# Designing a minibinder for ribosomal protein uS2

The target was small ribosomal subunit protein uS2 from Fervidobacterium nodosum.

Target sequence: MPVVTMKQLLEAGVHFGHRTQRWNPKMKPYIYGARKGIYIIDLQKTVKLIDEAYDFVRDVASKGGTILFVGTKKQAQQVVKNEAERCGGFYVNNRWLGGLLTNFQTIQSRIQRLIELEEMEANGELDKLPKKEQSKLRKTLEKLRKNLGGLKNMRGLPDVIFVVDPRKEKIAVEEANYLGIPIVAMVDTNCDPDPIDYVIPSNDDAIRAIALIASKIADAYLEGREGVPYSSEEAAAQPEEKIEEIEINIPEGIGEEEI

Starting binder sequence: GYTEEELIKLAKSIAEEIADTKFDIQFTIADYDKAKLDRDEDPDAEEKMREAAEELAELLQELIALIIRYIKVLILIIRKIRERRQQ

Computed backbone of the complex, before any changes:
């Protein structure tokens, strides 16, 4: 039973790769052809490889493992955060700091600093400081929150990472490989697939493509954590009118429903 | 005027500021590198690179000042320990 359909992948634009001049030749096995100077990704392989990645992430979660979602490109930032929060995983969506995995002990101390500064803000202690010092600590807090906020409560190294665009996230991929942490990644035609353990051949620039694939990885993690697979039969038994009731509550301001 | 205990607390506070400043330096370098990678796609990339470079210079000067203060405080702690042991 496929995790995603060919139609879903086509509608999300998963098959559109990069310009033919910018390809990585190692992606040849995943390329269907070229059209108007752009490589087209072979979605029959993407369907099968998503199933394999899904099964792996579910298995990691079933054993109590943790997942880290990594995506710092603009199109991925919100999706990565939303899906990590939805499934109980962790995320890095602003900047990958060198040593985040390979020097995790230092990162843990910076997470503790974030927690300390958040407590000082909540208790009003920041407001009592001299103006120059208060401004400096608030800037530090902002940077820690933005870069390490998705790692709060991550007590050890992740057991799998999910990466959007391994070329942009080269340092994260190198660190995970060094530590032997499995990598599931959306790999476009301009990326090197060799360092990736679970390649998902996919467009990595379209928000809809990123959202679709990230949501399926998060679903796999949720399924493994709950120990109960979702099935289409169980989904069909749910009242469908609840979805329409939510939509009915929203339909004011028609010209602005581009959400 | 400072006691040995007050100097140790001050040294710990300066060490935290050093760690914060080093962390800010790492993020500023990452911001510069991202803007450089996005140069062809982001019309603001050159301005972001200049701003990151200016912030980096300020952070490096701040780091140097903090290290100098830290060393001075450590020297004072050593003097307090030496004075205590000689009496």
């Amino acid at each position: 039973m496929p995790v995603v359909t060919m139609k879903q992948l086509l509608e999300a634009g998963v098959h559109f790769g990069h310009r033919t001049q910018r390809w990585n030749p190692k992606m040849k096995p995943y390329i269907y052809g070229a059209r108007k100077g752009i490589y087209i990704i072979d979605l029959q392989k993407t369907v099968k490889l998503i199933d394999e990645a899904y099964d792996f992430v579910r298995d990691v979660a079933s054993k109590g493992g943790t997942i880290l979602f990594v995506g710092t490109k603009k199109q991925a930032q919100q999706v990565v955060k939303n899906e990590a929060e939805r499934c109980g995983g962790f995320y890095v969506n602003n900047r990958w700091l060198g040593g985040l995995l390979t020097n995790f002990q230092t990162i843990q101390s910076r997470i503790q600093r974030l927690i300390e500064l958040e407590e000082m803000e909540a208790n009003g202690e920041l407001d009592k400081l001299p103006k120059k010092e208060q401004s400096k600590l608030r800037k530090t807090l902002e940077k820690l929150r933005k870069n390490l906020g998705g790692l709060k409560n991550m007590r050890g190294l992740p057991d799998v990472i999910f990466v959007v665009d391994p070329r942009k996230e080269k340092i994260a991929v190198e660190e995970a490989n060094y530590l032997g942490i499995p990598i599931v990644a959306m790999v476009d035609t301009n990326c090197d697939p060799d360092p990736i353990d679970y390649v998902i051949p996919s467009n990595d620039d379209a928000i809809r493509a990123i959202a679709l694939i990230a949501s399926k990885i998060a679903d796999a993690y949720l399924e493994g954590r709950e120990g109960v697979p979702y099935s289409s039969e169980e989904a069909a038994a749910q009242p469908e009118e609840k979805i329409e009731e939510i939509e009915i509550n929203i339909p004011e301001g028609i010209g602005e429903e581009e959400i | 005027g400072y006691t040995e205990e007050e100097l140790i607390k001050l040294a710990k506070s300066i060490a935290e500021e050093i760690a914060d400043t080093k962390f800010d330096i790492q993020f500023t370098i990452a911001d510069y590198d991202k803007a450089k990678l996005d140069r062809d796609e982001d019309p603001d990339a050159e301005e972001k690179m200049r701003e990151a470079a200016e912030e980096l210079a300020e952070l490096l000067q701040e780091l140097i000042a903090l290290i100098i203060r830290y060393i001075k405080v450590l020297i004072l702690i050593i003097r307090k320990i030496r004075e205590r042991r000689q009496q």

All structures here were generated by modelling, and the effects on binding were predicted from them rather than measured.

## The binder's helices

In the first trial, carrying Asp38Thr+Glu55Gln, the modelled complex appeared less stable than the baseline, at this point the starting design. Each mutation removed a negative charge from the binder, one in helix 1 and one in helix 2. Neither design settled into a reliable placement on the target, so no contact could explain the difference.

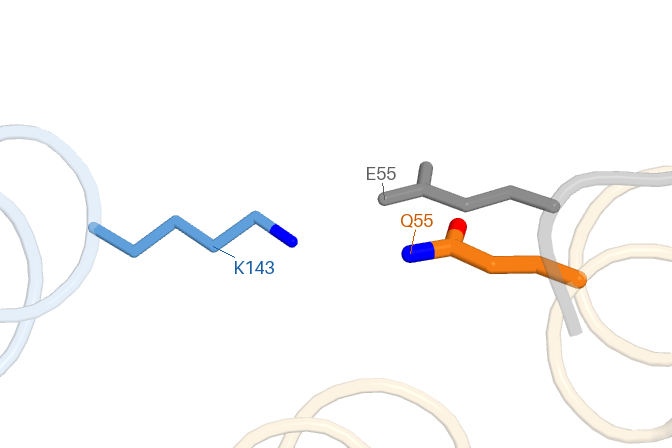
Glu55Gln near target Lys143, with the old side chain gray, the new one orange and target residues blue. In every panel, a dashed line is a polar contact in that particular model; the text follows the consensus of the predictions, so the two can differ.

The Phe23Tyr+Asp38Glu variant was predicted to bind worse. These were conservative changes to helix 1, an added hydroxyl and a slightly longer acid. Again the docking was too uncertain to interpret, and the starting design stayed.

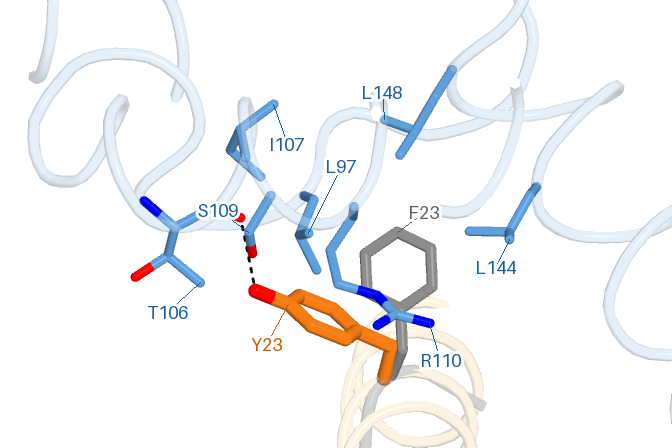
Phe23Tyr with target residues including Leu97, Arg110, Leu144 and Leu148.

After Lys34Tyr, predicted binding improved greatly, and the binder took up a well-defined position. From helix 1, the new tyrosine lay against target Thr72, Arg95, Lys168 and Glu169, and hydrogen-bonded to Glu169 and the backbone of Trp96. A lysine here might have been repelled by Arg95 and Lys168, whereas an aromatic ring can rest on their long side chains and still offer a polar tip. This became the baseline.

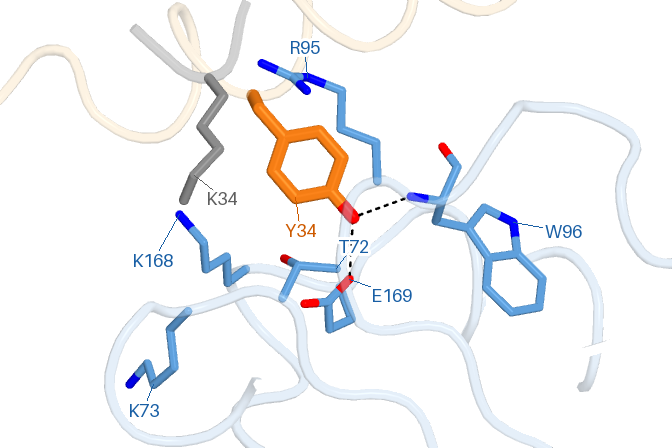
Lys34Tyr among target Thr72, Lys73, Arg95, Trp96, Lys168 and Glu169.

## Around target Arg95 and Lys168

Ala30Gly was a predicted loss for binding. The alanine, one helical turn from Tyr34, had packed against target Arg95, which glycine only grazed. Further along, binder Phe23 lost contact with target Lys143, and binder Gln26 lost its hydrogen bond to the backbone of target Gly98. The methyl probably both filled space and steadied the helix, so alanine stayed.

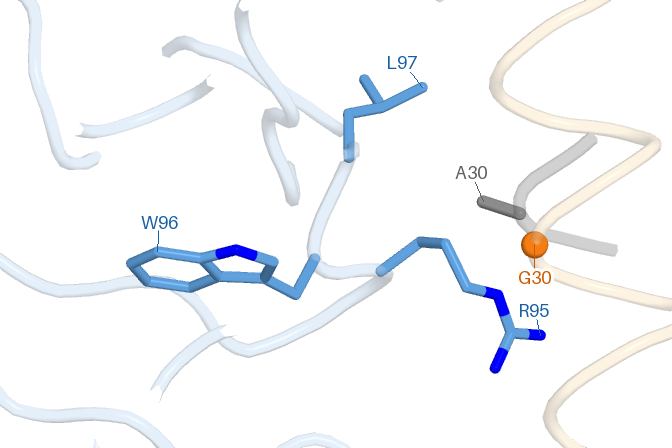
Ala30Gly beside target Arg95, Trp96 and Leu97.

With Asp31Ser+Asp40Ser, the binder was expected to bind far less avidly than the baseline, and it no longer docked convincingly. Binder Asp31 had formed a salt bridge with target Arg95, while Asp40, in the binder's loop, had only brushed target Arg22. The lost salt bridge seemed the likelier cause, though the two were not tested separately. Both aspartates were retained.

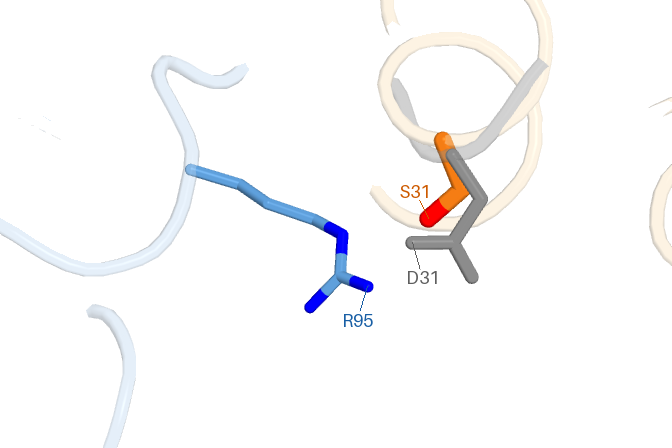
Asp31Ser near target Arg95, with the variant laid onto the earlier design's pose.

For Ser13Arg+Leu37Phe, the computed effect on binding was favorable. Binder position 13, early in helix 1, made no lasting target contact with either side chain. At position 37, leucine had rested on target Lys168, and the broader phenylalanine reached Arg167 as well. Binder Tyr34 stopped packing against target Glu169 but kept its hydrogen bond. The wider coverage by the ring was a plausible explanation, although an indirect contribution from Arg13 remained possible. Both mutations were carried forward.

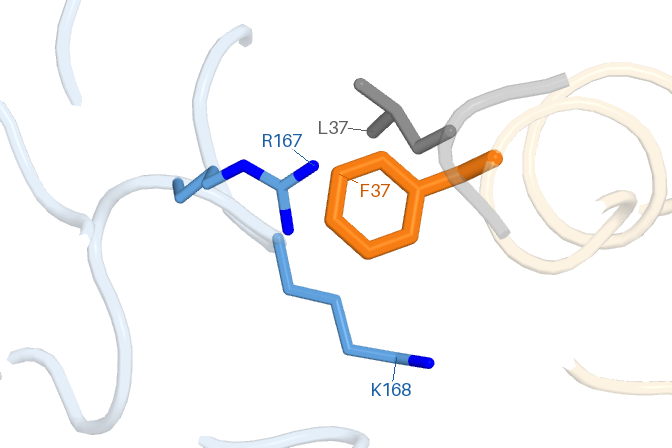
Leu37Phe against target Arg167 and Lys168.

Carrying Phe37Tyr, the modelled complex looked less stable than the baseline. The ring still lay on target Arg167 and Lys168 and even gained a hydrogen bond to Arg167, so the contacts did not explain the decline. Perhaps the bond failed to repay the cost of stripping water from the hydroxyl. Phenylalanine stayed.

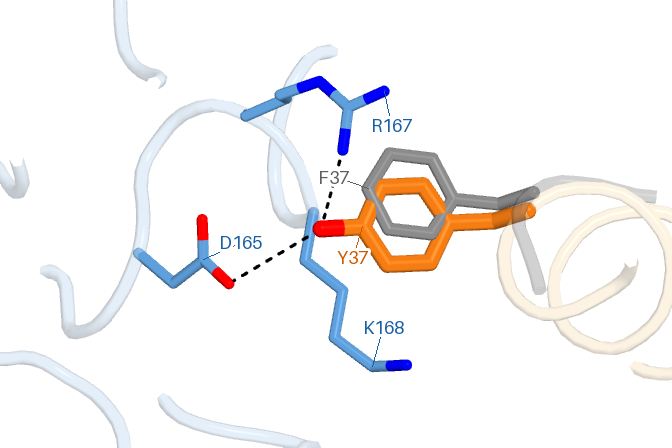
Phe37Tyr with target Asp165, Arg167 and Lys168.

## Near target Lys143 and Leu97

The Asp20Asn+Glu55Ile variant was predicted to be a weaker binder. Asp20, in binder helix 1, had formed salt bridges with target Arg110 and Arg113 and packed against Thr140; asparagine managed only a hydrogen bond to Arg110. In helix 2, isoleucine gave up the salt bridge from Glu55 to target Lys143, and Glu62 lost its bridge to target Lys136. Binder Glu16 picked up Arg110 and escaped the like charge of target Glu116, but that apparently did not compensate. The baseline stood.

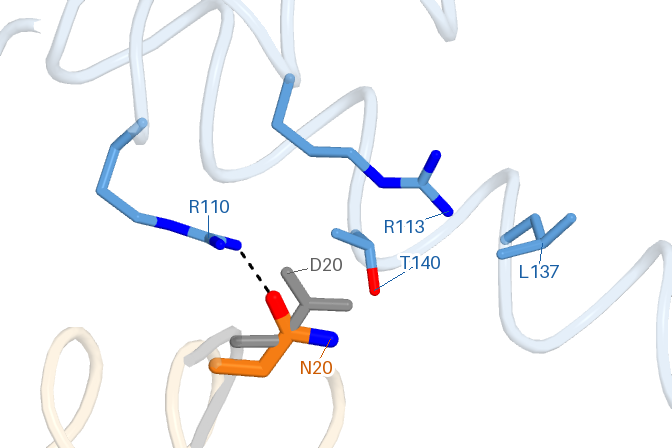
Asp20Asn with target Arg110, Arg113, Leu137 and Thr140.

Binding after Asp24Ser+Phe27Leu was predicted to improve. At binder position 24, a salt bridge to target Lys143 became a hydrogen bond. One turn along, leucine kept the phenylalanine's contacts with target Lys143 and Asn147 but exchanged Arg95 for Leu97, a natural hydrophobic partner. That fit may have helped, though neither mutation was tried alone. Binder Glu55 also lost its bridge to Lys143, which suggested that this pair was dispensable and that Asp20 had mattered more in the previous trial. Both mutations entered the baseline.

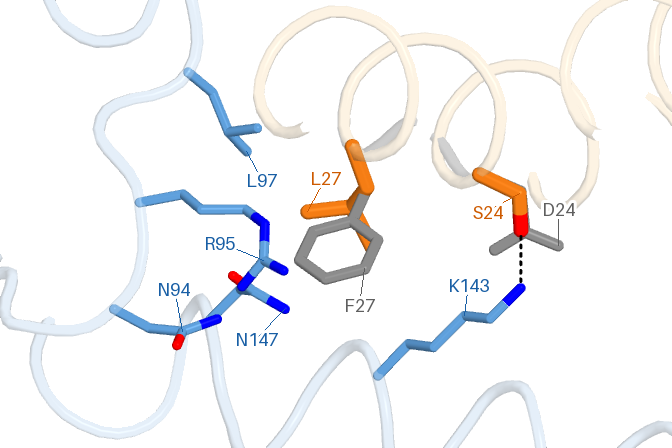
Phe27Leu and Asp24Ser with target Asn94, Arg95, Leu97, Lys143 and Asn147.

Gln26Tyr+Phe37Tyr was a large loss for computed binding. Binder Gln26 had hydrogen-bonded to the backbone of target Gly98, whereas the bulkier tyrosine lost that bond and scarcely reached target Leu97. Tyr37 kept its packing on target Arg167 and Lys168 and hydrogen-bonded to their backbone. Because Phe37Tyr had already fared poorly alone, both mutations may have contributed, and neither was kept.

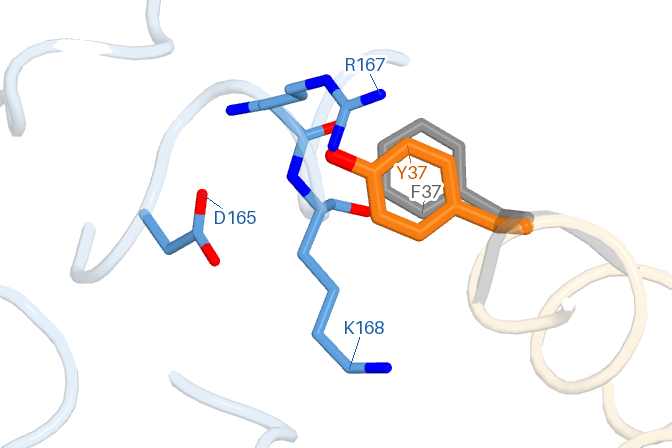
Phe37Tyr near target Asp165, Arg167 and Lys168, with the old binder laid onto the new pose.

## Facing target Arg110 and Arg113

The binder with Asp20Val was expected to hold the target far less tightly than the baseline, and its placement became uncertain. This trial isolated position 20. Valine cannot pair with target Arg110 and Arg113 as the carboxylate had, and its branched shape suits a helix poorly. Aspartate stayed.

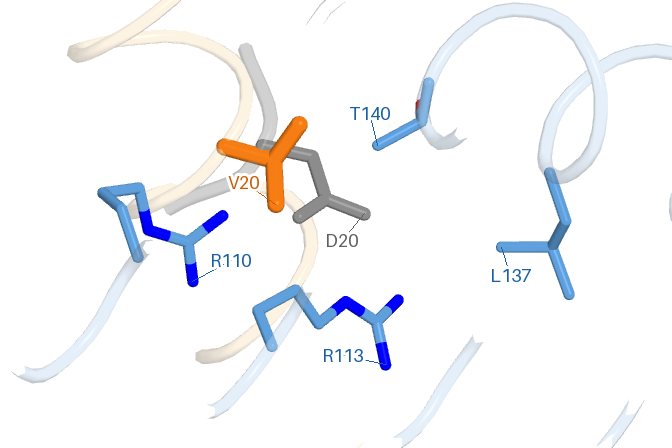
Asp20Val near target Arg110, Arg113, Leu137 and Thr140, with the variant laid onto the earlier design's pose.

The predicted effect of Glu17Leu+Asp20Tyr was strongly unfavorable, with no dependable docking. The mutations removed the salt bridge from binder Glu17 to target Lys136 along with both of those made by Asp20. An aromatic ring had suited the basic residues around position 34, but it did not rescue this variant. The cost of Glu17Leu itself could not be separated out, and the pair was dropped.

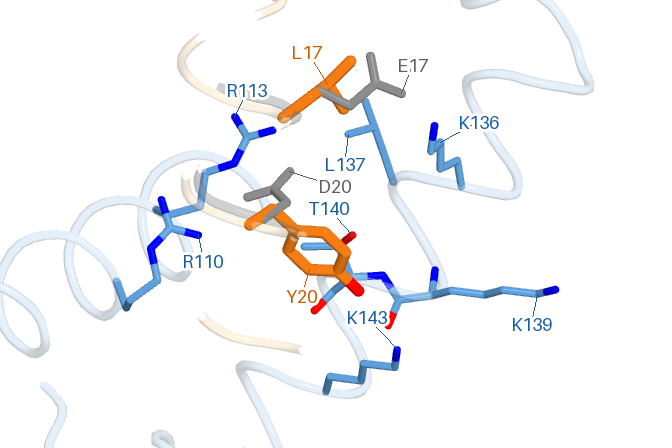
Asp20Tyr and Glu17Leu near target residues including Arg110, Arg113 and Lys136, with the variant laid onto the earlier design's pose.

Carrying Asp20Trp+Glu41Asp, the complex appeared much less stable than the baseline in the models, which again found no clear binding mode. Tryptophan put a large neutral ring in place of the acid facing the two target arginines. In the binder's loop, Glu41 had formed a salt bridge with target Arg22, which a shorter aspartate might struggle to reach. The loss of charge common to all the position 20 variants was the simplest explanation, and the baseline was kept.

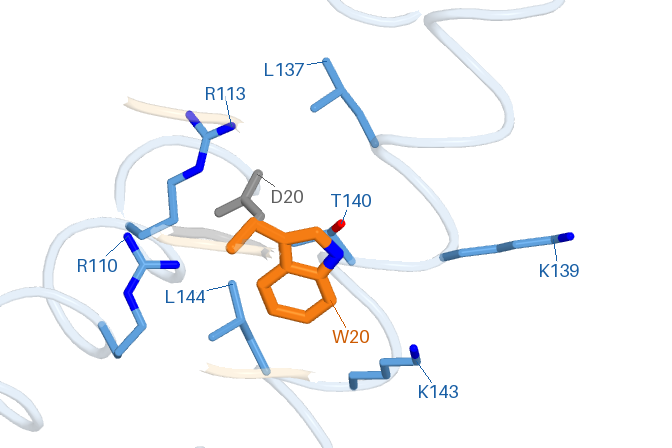
Asp20Trp near target residues including Arg110, Arg113 and Thr140, with the variant laid onto the earlier design's pose.

The Phe23Met+Ser24Asn variant was expected to bind less well. Binder Phe23 had nestled among target Leu97, Leu144 and Leu148 and against Arg110 and Lys143; the slimmer methionine kept only Arg110 and Leu144. Asn24 made just a glancing contact with target Lys143, where serine had hydrogen-bonded, and binder Gln26 lost its bond to target Gly98. Poorer filling of the hydrophobic patch and the missing hydrogen bonds could each have contributed. Neither mutation was adopted.

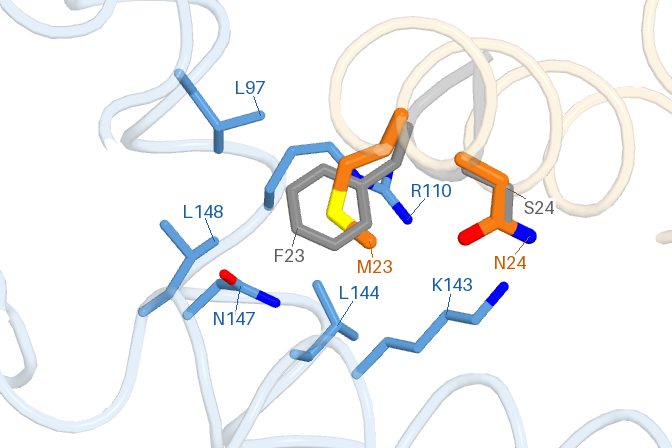
Phe23Met and Ser24Asn with target Leu97, Arg110, Lys143, Leu144, Asn147 and Leu148.

After Glu16Gln+Asp38Glu, predicted binding was about unchanged. Binder Glu16 had formed a salt bridge with target Arg113 while sitting close to the like charge of target Glu116. Glutamine shed both interactions, still packed on Arg113 and hydrogen-bonded to Arg110. Glu38 preserved the aspartate's salt bridge to target Lys168. The binder shifted on the target, and its Glu55 regained Lys143. Gains and losses seemed to cancel, so the baseline stayed.

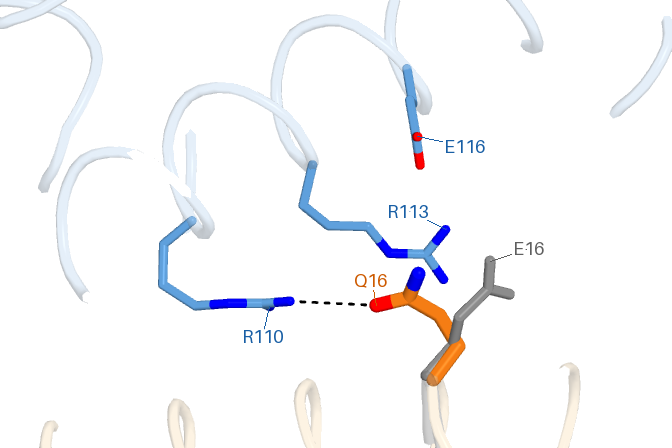
Glu16Gln with target Arg110, Arg113 and Glu116.

## What uS2 wants from a binder

The best design carried Ser13Arg+Asp24Ser+Phe27Leu+Lys34Tyr+Leu37Phe. It had a confidently modelled interface and was predicted to bind far better than the starting design.

Final binder sequence: GYTEEELIKLAKRIAEEIADTKFSIQLTIADYDYAKFDRDEDPDAEEKMREAAEELAELLQELIALIIRYIKVLILIIRKIRERRQQ

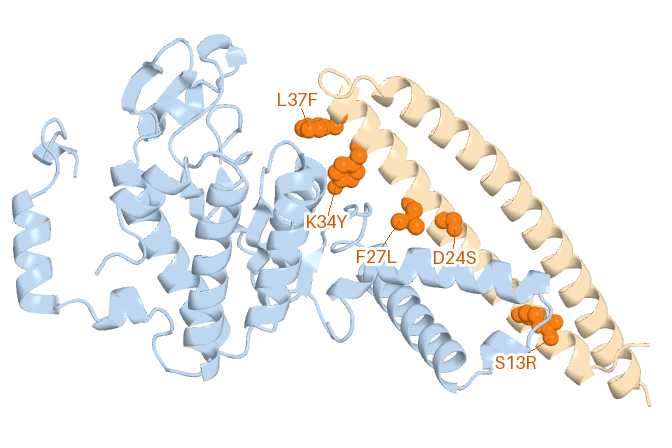
The whole final complex, target pale blue and binder pale orange, with side chains that differ from the start as orange spheres.

The predictions favored one face of binder helix 1 laid along a largely basic target surface. The clearest requirements were tyrosine at 34, packing and hydrogen-bonding between target Arg95 and Glu169, and aspartate at 20, pairing with target Arg110 and Arg113. Binder Glu17, Asp31 and Glu41 supplied further salt bridges, to target Lys136, Arg95 and Arg22, though each was changed only alongside another residue. Position 38 appeared to accept either acid opposite target Lys168, and position 16 seemed to tolerate glutamine.

Among the uncharged contacts, the models favored Phe23 and Leu27 around target Leu97, Ala30 against Arg95, and Phe37 across Arg167 and Lys168. Binder Ser24 and Gln26 provided hydrogen bonds to target Lys143 and the Gly98 backbone. Of this group, only positions 30 and 37 were tested singly.

The predictions argued against a neutral residue at binder position 20, lysine at 34, glycine at 30 and tyrosine at 37. An extra hydrogen bond or salt bridge did not by itself make a design better.